# Side-chain substitutions in a minibinder against an MmcQ/YjbR family protein

The target is an MmcQ/YjbR family DNA-binding protein from Actinomycetota.

Target sequence: MLGLDDLRAYANALPEVEEKTHFRLPSFAVRGEPFAGLERGETTAIVAVDRETAGAAVAEDPATYEEVWRNAGRPIWVGVRVRLASVPAERLRELVEAAWRNKAPNRVVAAYDAER

Starting binder sequence: SEEFEKMTAKELKAKIYEFVDELVKEYDKVPADSELGKRIMRSVGDIPWYLVPPEEPTEDLFEDLKELAEKAKRLLELFRFLVSQ

A model of the two together, with the target as the first chain:
């Protein structure tokens, strides 16, 4: 079963990432923009990917992944909720990177890609 | 801001939603497929909603809520300016 140590390892493998505590829960931010974090109870994580990435994950396994929206006068996209007990490790790593790419400044992503 | 220091956690949570409601109003003033419209909605989505508790917040969350309220206020000020151009 995956958990915080796995999320931390995947997030910290990416550039410009800082771990923070928000609302007494661990989260990870790139240049001040949170892209991944645990929900209360710590059995799920939210990973701030775009809708296309989230939709693909939900189609793969709707028991593991769920789209997340917030209502503030209208539906506002958030990302994908991931059940840590059932998510494959490689898929969690991929989603964490996708969320980082979604939130990081373009120059940070470009520098990362140039180094690979 | 000094204004937020005088608020409770409950009031700060309400303020965050007020600022976001105002951002959505700014979004409605521009074409949805415009670059500015896309930037407004992306910025609203960048607020870390998954961290905000759905229940009434306790005061130990004050600093986290203040940080989000300050971010939402800065975004609203920016986009009011940009929309006014």
């Amino acid at each position: 079963m995956l958990g915080l140590d796995d999320l931390r390892a995947y997030a910290n493998a990416l550039p410009e990432v800082e771990e923070k505590t928000h609302f007494r829960l661990p989260s990870f931010a790139v240049r001040g923009e949170p892209f991944a974090g645990l929900e209360r109870g710590e059995t799920t994580a939210i990973v701030a990917v775009d809708r296309e990435t989230a939709g693909a994950a939900v189609a793969e396994d709707p028991a593991t992944y769920e789209e997340v929206w917030r209502n503030a006068g209208r539906p506002i996209w958030v990302g994908v909720r991931v059940r840590l007990a059932s998510v494959p490790a490689e898929r969690l790593r991929e989603l964490v990177e996708a969320a980082w790419r979604n939130k990081a400044p373009n120059r940070v992503v470009a520098a990362y890609d140039a180094e690979r | 801001s000094e204004e937020f220091e005088k608020m409770t956690a409950k009031e700060l949570k309400a303020k965050i939603y007020e600022f976001v409601d105002e951002l959505v109003k700014e979004y409605d003033k521009v074409p949805a497929d415009s670059e500015l419209g896309k930037r407004i909605m992306r910025s609203v989505g960048d607020i870390p909603w998954y961290l905000v508790p759905p229940e009434e917040p306790t005061e130990d969350l004050f600093e986290d809520l203040k940080e989000l309220a300050e971010k939402a206020k800065r975004l609203l000020e920016l986009f009011r300016f940009l929309v006014s151009q």

All structures and binding effects described here are computed predictions, and none has been measured.

## Helix 3 and its neighbours

Step 1 makes the substitution R42P in helix 3 of the starting binder, the first template. R42 hydrogen-bonds to the backbone of target N102. The variant is predicted to bind worse and is set aside. It has no reliable pose, but proline cannot supply that bond and may also distort the helix.

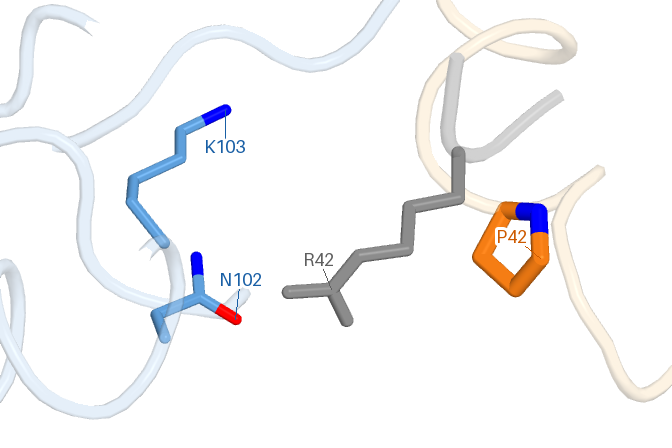
R42P laid onto the earlier pose near target N102 and K103, with the old side chain gray, the new one orange and target residues blue. In every panel, a dashed line is a polar contact in that particular model; some don't hold up in repeat predictions, and the text doesn't count them.

Step 2 is V44L/G45Q. Binder V44 rests against target I76, while G45 only grazes target I76, W77 and K103. The pair is predicted to be advantageous and becomes the template. Both positions keep their partners; elsewhere, V52 gains target F23 and Y17 loses target A72. These contacts do not clearly explain the gain, though both new residues generally favor helices.

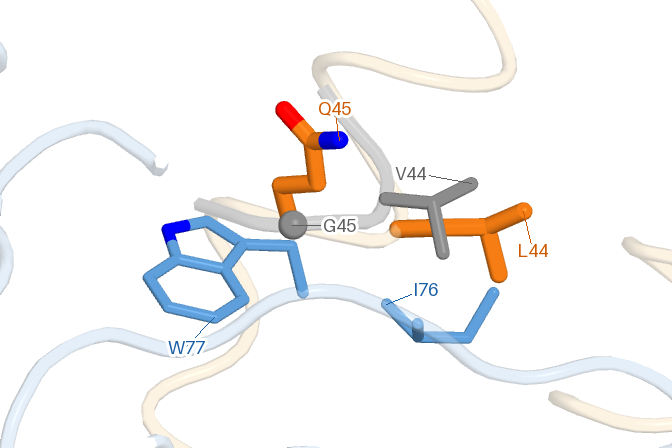
V44L/G45Q beside target I76 and W77.

Step 3 tries Y50N/L61I. Binder Y50 hydrogen-bonds to the backbone of target A36 and touches target I46; L61 lies against target F23 and R24. Predicted binding is worse, so the template stays. N50 merely brushes the target and I61 has no lasting contact, suggesting that lost packing at either site is responsible.

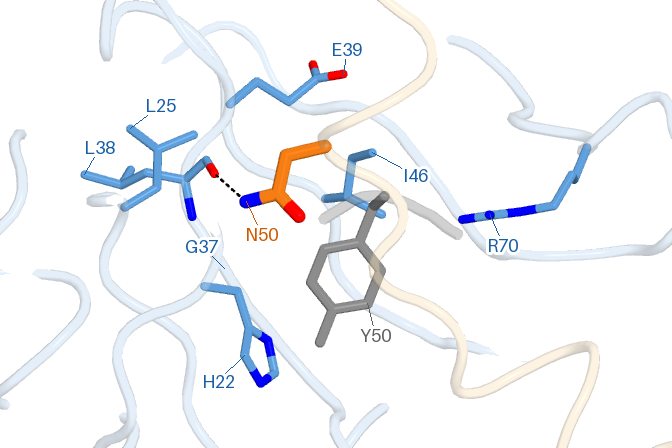
Y50N among target H22, L25, G37, L38, E39, I46 and R70.

In step 4, L51F/L65E replaces two leucines that contact target F23, with L51 also reaching target H22. The pair is predicted to be severely damaging and is dropped. No dependable pose emerges. A charge beside the target's aromatic ring may be costly, as may the extra bulk at binder position 51.

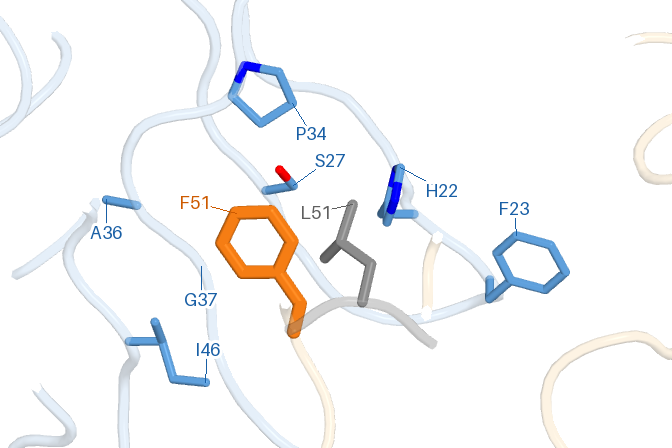
L51F with nearby target residues, including H22, F23 and P34.

Step 5, L44F, changes the leucine lying on target I76. The variant is predicted to bind far worse, and leucine stays. The binder cannot be placed with confidence; since valine and leucine both fit here, the rigid ring is probably too large.

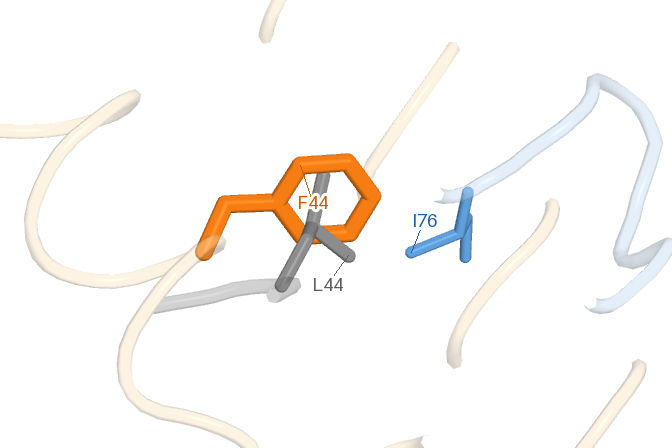
L44F next to target I76.

Step 6 combines D28W/W49E/E55Q. Binder D28 and E55 form salt bridges with target R74 and R40, respectively, and W49 leans on target R70 and V78. The combination is predicted to be very damaging and is discarded. Its pose is uncertain. Removing two ion pairs and a broad aromatic surface could explain the result, but their shares cannot be separated.

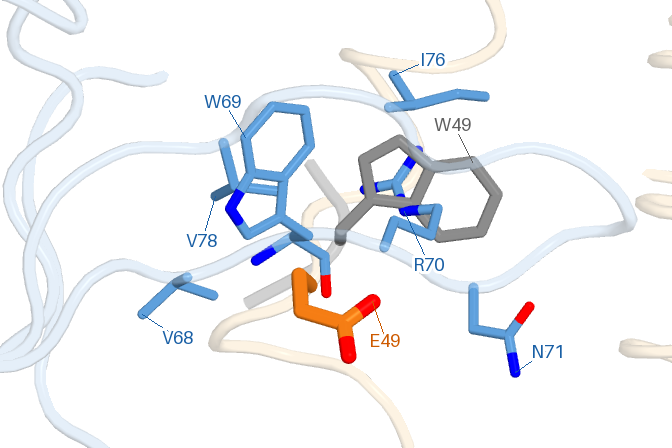
W49E near target V68, W69, R70, N71, I76 and V78.

Step 7 introduces Y27F/L51M, where Y27 touches target R74 and L51 touches target H22 and F23. The pair is predicted to be tolerated, with essentially no change, and the template stands. F27 still meets target R74 and M51 still meets target F23, so the tyrosine hydroxyl and the exact leucine shape appear dispensable.

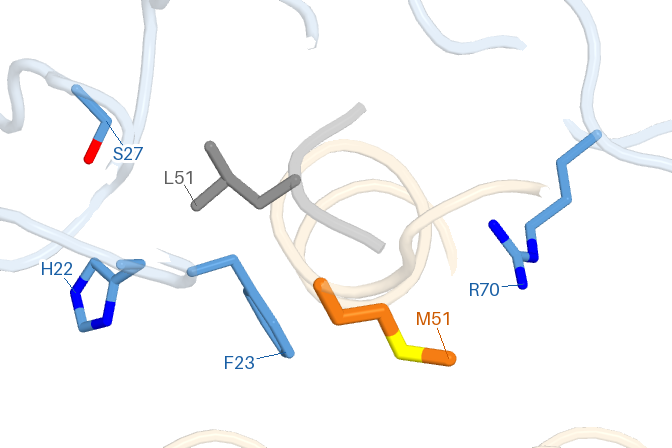
L51M with target H22, F23, S27 and R70.

## The target loops around A72 and F23

Step 8 places D21R in helix 2, where the aspartate only skims target A72 and G73. This variant is predicted to bind better and is carried forward. R21 settles against target A72, probably because its longer side chain reaches the loop more easily. No new salt bridge appears.

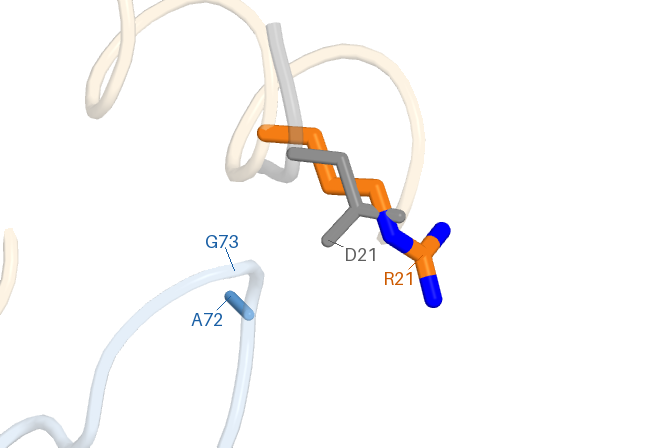
D21R beside target A72 and G73.

Step 9 is Y50I/E55P/D64T. In this template, Y50 contacts target I46, R70 and V78, and its backbone hydrogen-bonds to that arginine. Binder E55 has no steady partner, while D64 touches target F23 and hydrogen-bonds to its backbone. Modelled binding is far worse, and none is kept. Without a trustworthy pose, lost aromatic packing, a stiffened loop and a lost hydrogen bond all remain possible causes.

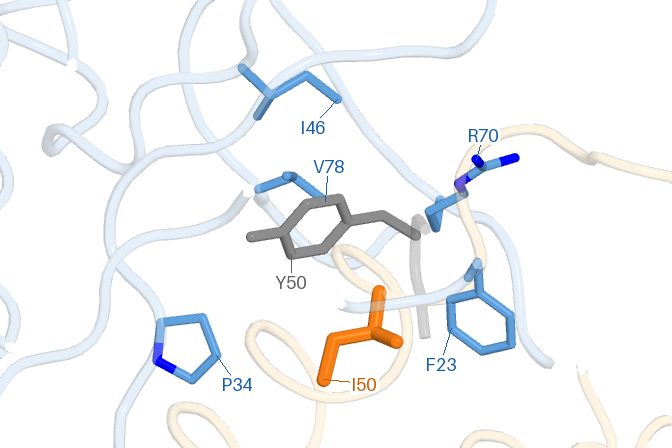
Y50I laid onto the earlier pose, with target F23, P34, I46, R70 and V78.

Step 10, V52S, alters a valine in contact with target F23. The substitution is predicted to be damaging, so valine remains. S52 only grazes target R70, although the backbone of binder W49 gains a hydrogen bond to that residue. Serine likely offers too little nonpolar surface.

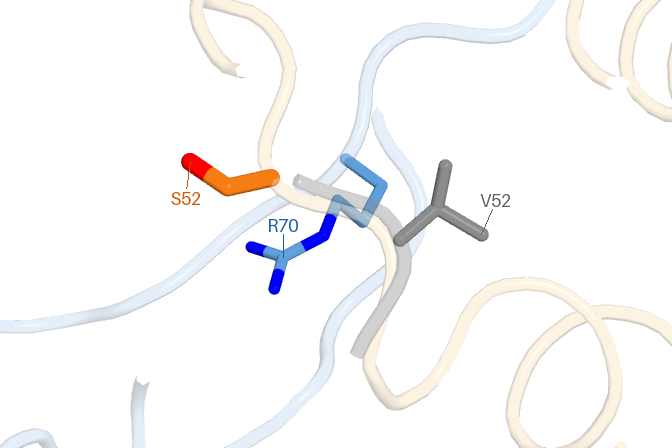
V52S near target R70, with the old binder laid onto the new pose.

## Around target E33, P34 and K103

Step 11 tests Y27F/D46A/D60L. Binder Y27 touches target R74, D46 pairs with target K103 while sitting near the like-charged target E33, and D60 pairs with target R24. The variant is predicted to bind worse and is left behind. F27 and A46 hardly reach the target, and L60 lies on target R24 without a charge to offer. Losing both salt bridges may outweigh any relief from repulsion.

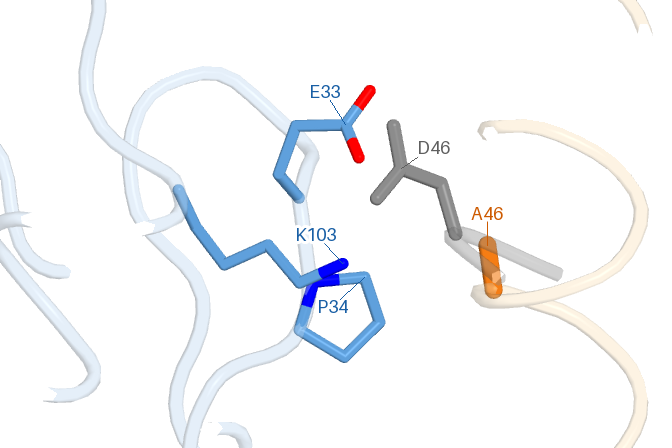
D46A with target E33, P34 and K103.

Step 12 makes K71Y in helix 4, where the lysine now just brushes target G32. Predicted binding is worse, and lysine is retained. Y71 finds no stable partner, so direct contacts do not explain the loss.

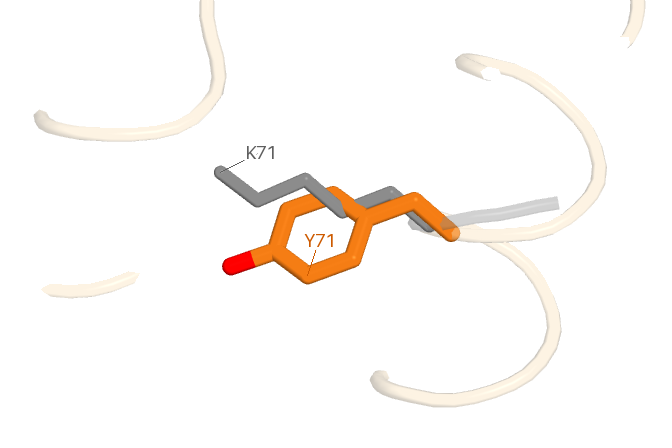
K71Y, with the old binder laid onto the new pose and no target residue close enough to draw.

Step 13 is D46N/P48L. Binder D46 still bridges to target K103 close to target E33, and P48 makes marginal contact with target P34. The pair is predicted to be advantageous and becomes the template. N46 hydrogen-bonds to target E33 and K103 and touches target P34, while L48 meets target R70, A72 and I76. Binder R42 gains a salt bridge with target E33 and Q45 bonds to the backbone of target W77, though some contacts with target A72 and F23 lapse. A neutral amide plausibly suits a site with opposite charges, and leucine may improve both helix and packing; neither is tested alone.

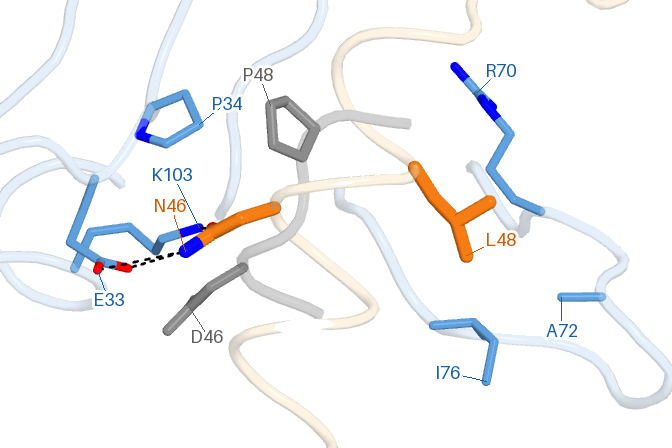
D46N/P48L among target E33, P34, R70, A72, I76 and K103.

## Target F23 and the adjoining strands

Step 14, P54V, changes a binder loop residue with no persistent target contact. The variant is predicted to bind better and is adopted. V54 reaches target F23, and this added nonpolar contact is a likely reason. A shift in fit may also contribute: Y17 and R21 regain target A72, while L44 leaves target I76.

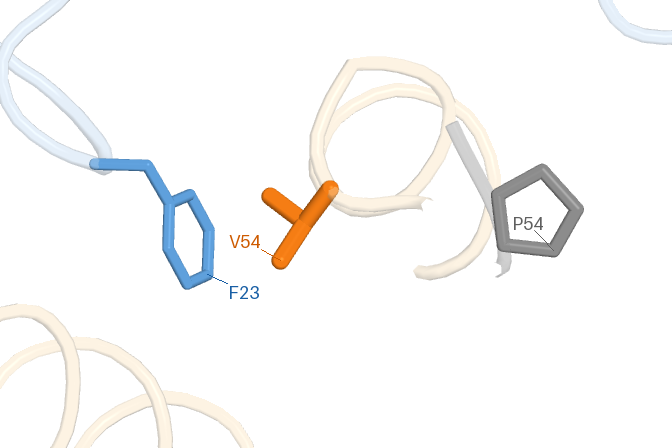
P54V beside target F23, with the old binder laid onto the new pose.

Step 15 tries N46R/D64Y. Binder N46 hydrogen-bonds to target E33 and K103, and D64 to the backbone of target F23. The pair is predicted to be damaging, leaving the template unchanged. R46 forms a salt bridge with target E33, and Y64 spreads over target H22, F23 and L25. These contacts apparently fail to make up for the hydrogen bonds lost to target K103 and F23.

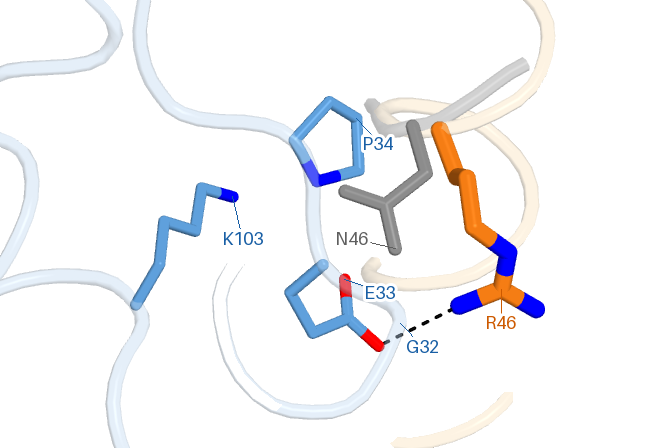
N46R with target G32, E33, P34 and K103.

Step 16 is W49K/L51Y. Binder W49 now covers target S27, P34, A36, G37, I46 and V78, whereas L51 scarcely meets target F23. The variant is predicted to bind far worse and is dropped. Of that patch, K49 keeps only target I46 and V78, adding a bond from its backbone to target R70; Y51 has no steady partner. Lysine probably suits this largely nonpolar surface poorly, though the tyrosine may share the blame.

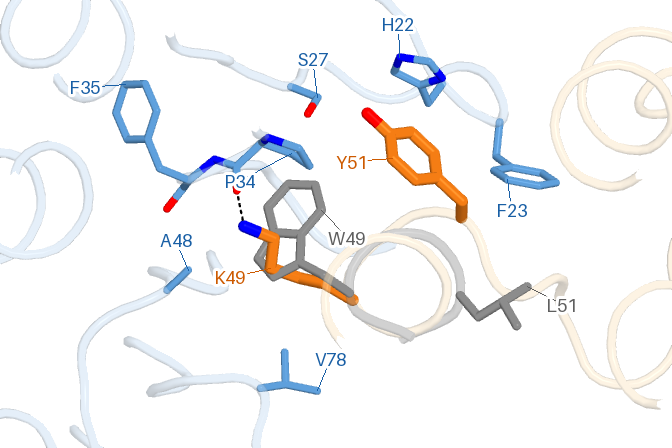
W49K/L51Y among target H22, F23, S27, P34, F35, A48 and V78.

In step 17, V52D replaces a valine now nestled against target I46, V68, R70 and V78. It is predicted to be damaging, and valine again stays. D52 makes a salt bridge with target R70 but loses the hydrophobic partners, and binder helix 2 loses contacts with target A72. Together with V52S, this suggests that the position needs nonpolar packing.

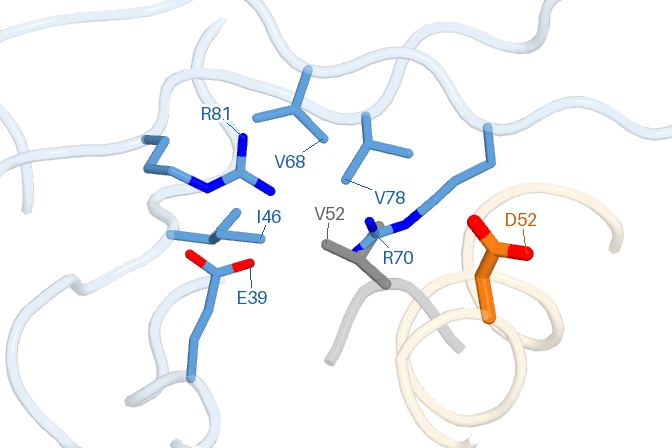
V52D with target E39, I46, V68, R70, V78 and R81.

Step 18 combines V20A/W49F/P53F. Binder V20 touches target A72, W49 covers the strand patch around target A36, and P53 meets target L25 and E39. The set is predicted to bind better and is kept. A20 nearly loses contact, F49 lies on target P34, F35, A36, I46, A48 and V78, and F53 extends across target L25, G37, L38, E39 and I46. Two phenyl rings may cover the strands more fully, but no single substitution can be credited.

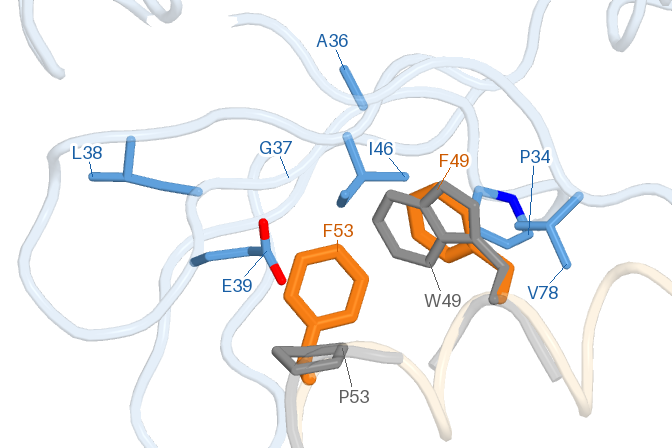
W49F/P53F against target P34, A36, G37, L38, E39, I46 and V78.

## The whole interface

The best design carries V20A/D21R/V44L/G45Q/D46N/P48L/W49F/P53F/P54V. It is predicted to bind far better than the start, with a confidently modelled interface.

Final binder sequence: SEEFEKMTAKELKAKIYEFARELVKEYDKVPADSELGKRIMRSLQNILFYLVFVEEPTEDLFEDLKELAEKAKRLLELFRFLVSQ

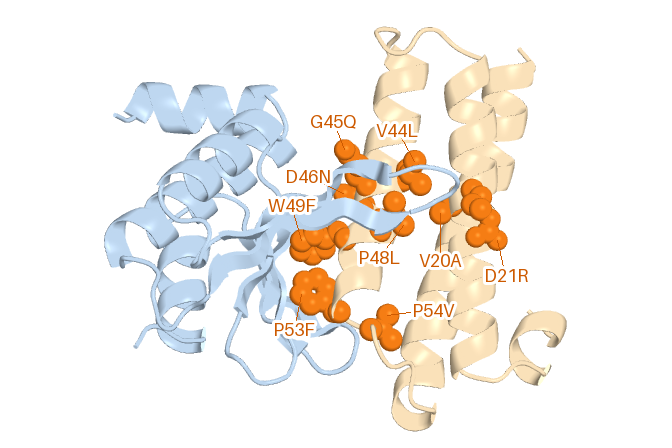
The final complex, with the target pale blue, the binder pale orange and side chains that differ from the start as orange spheres.

The predictions favor a hydrophobic helix 3 laid across the target's strands, with aromatics at binder positions 49, 50 and 53, valine at 52, and leucines at 44 and 48 against target I76. They also favor surrounding target F23 with binder V54, L61, L65 and L68, while D64 bonds to its backbone.

At the edges, the preferred binder has a neutral amide at 46 between target E33 and K103, arginines at 21 and 42, and aspartates at 28 and 60 facing target R74 and R24. Several of these preferences rest only on combined substitutions.

Single substitutions argue against proline at binder position 42, phenylalanine at 44, polar residues at 52 and tyrosine at 71. Combined ones caution against charges at 49 or 65 and smaller residues at 50. A new salt bridge is not expected to help if it costs close packing or well-placed hydrogen bonds.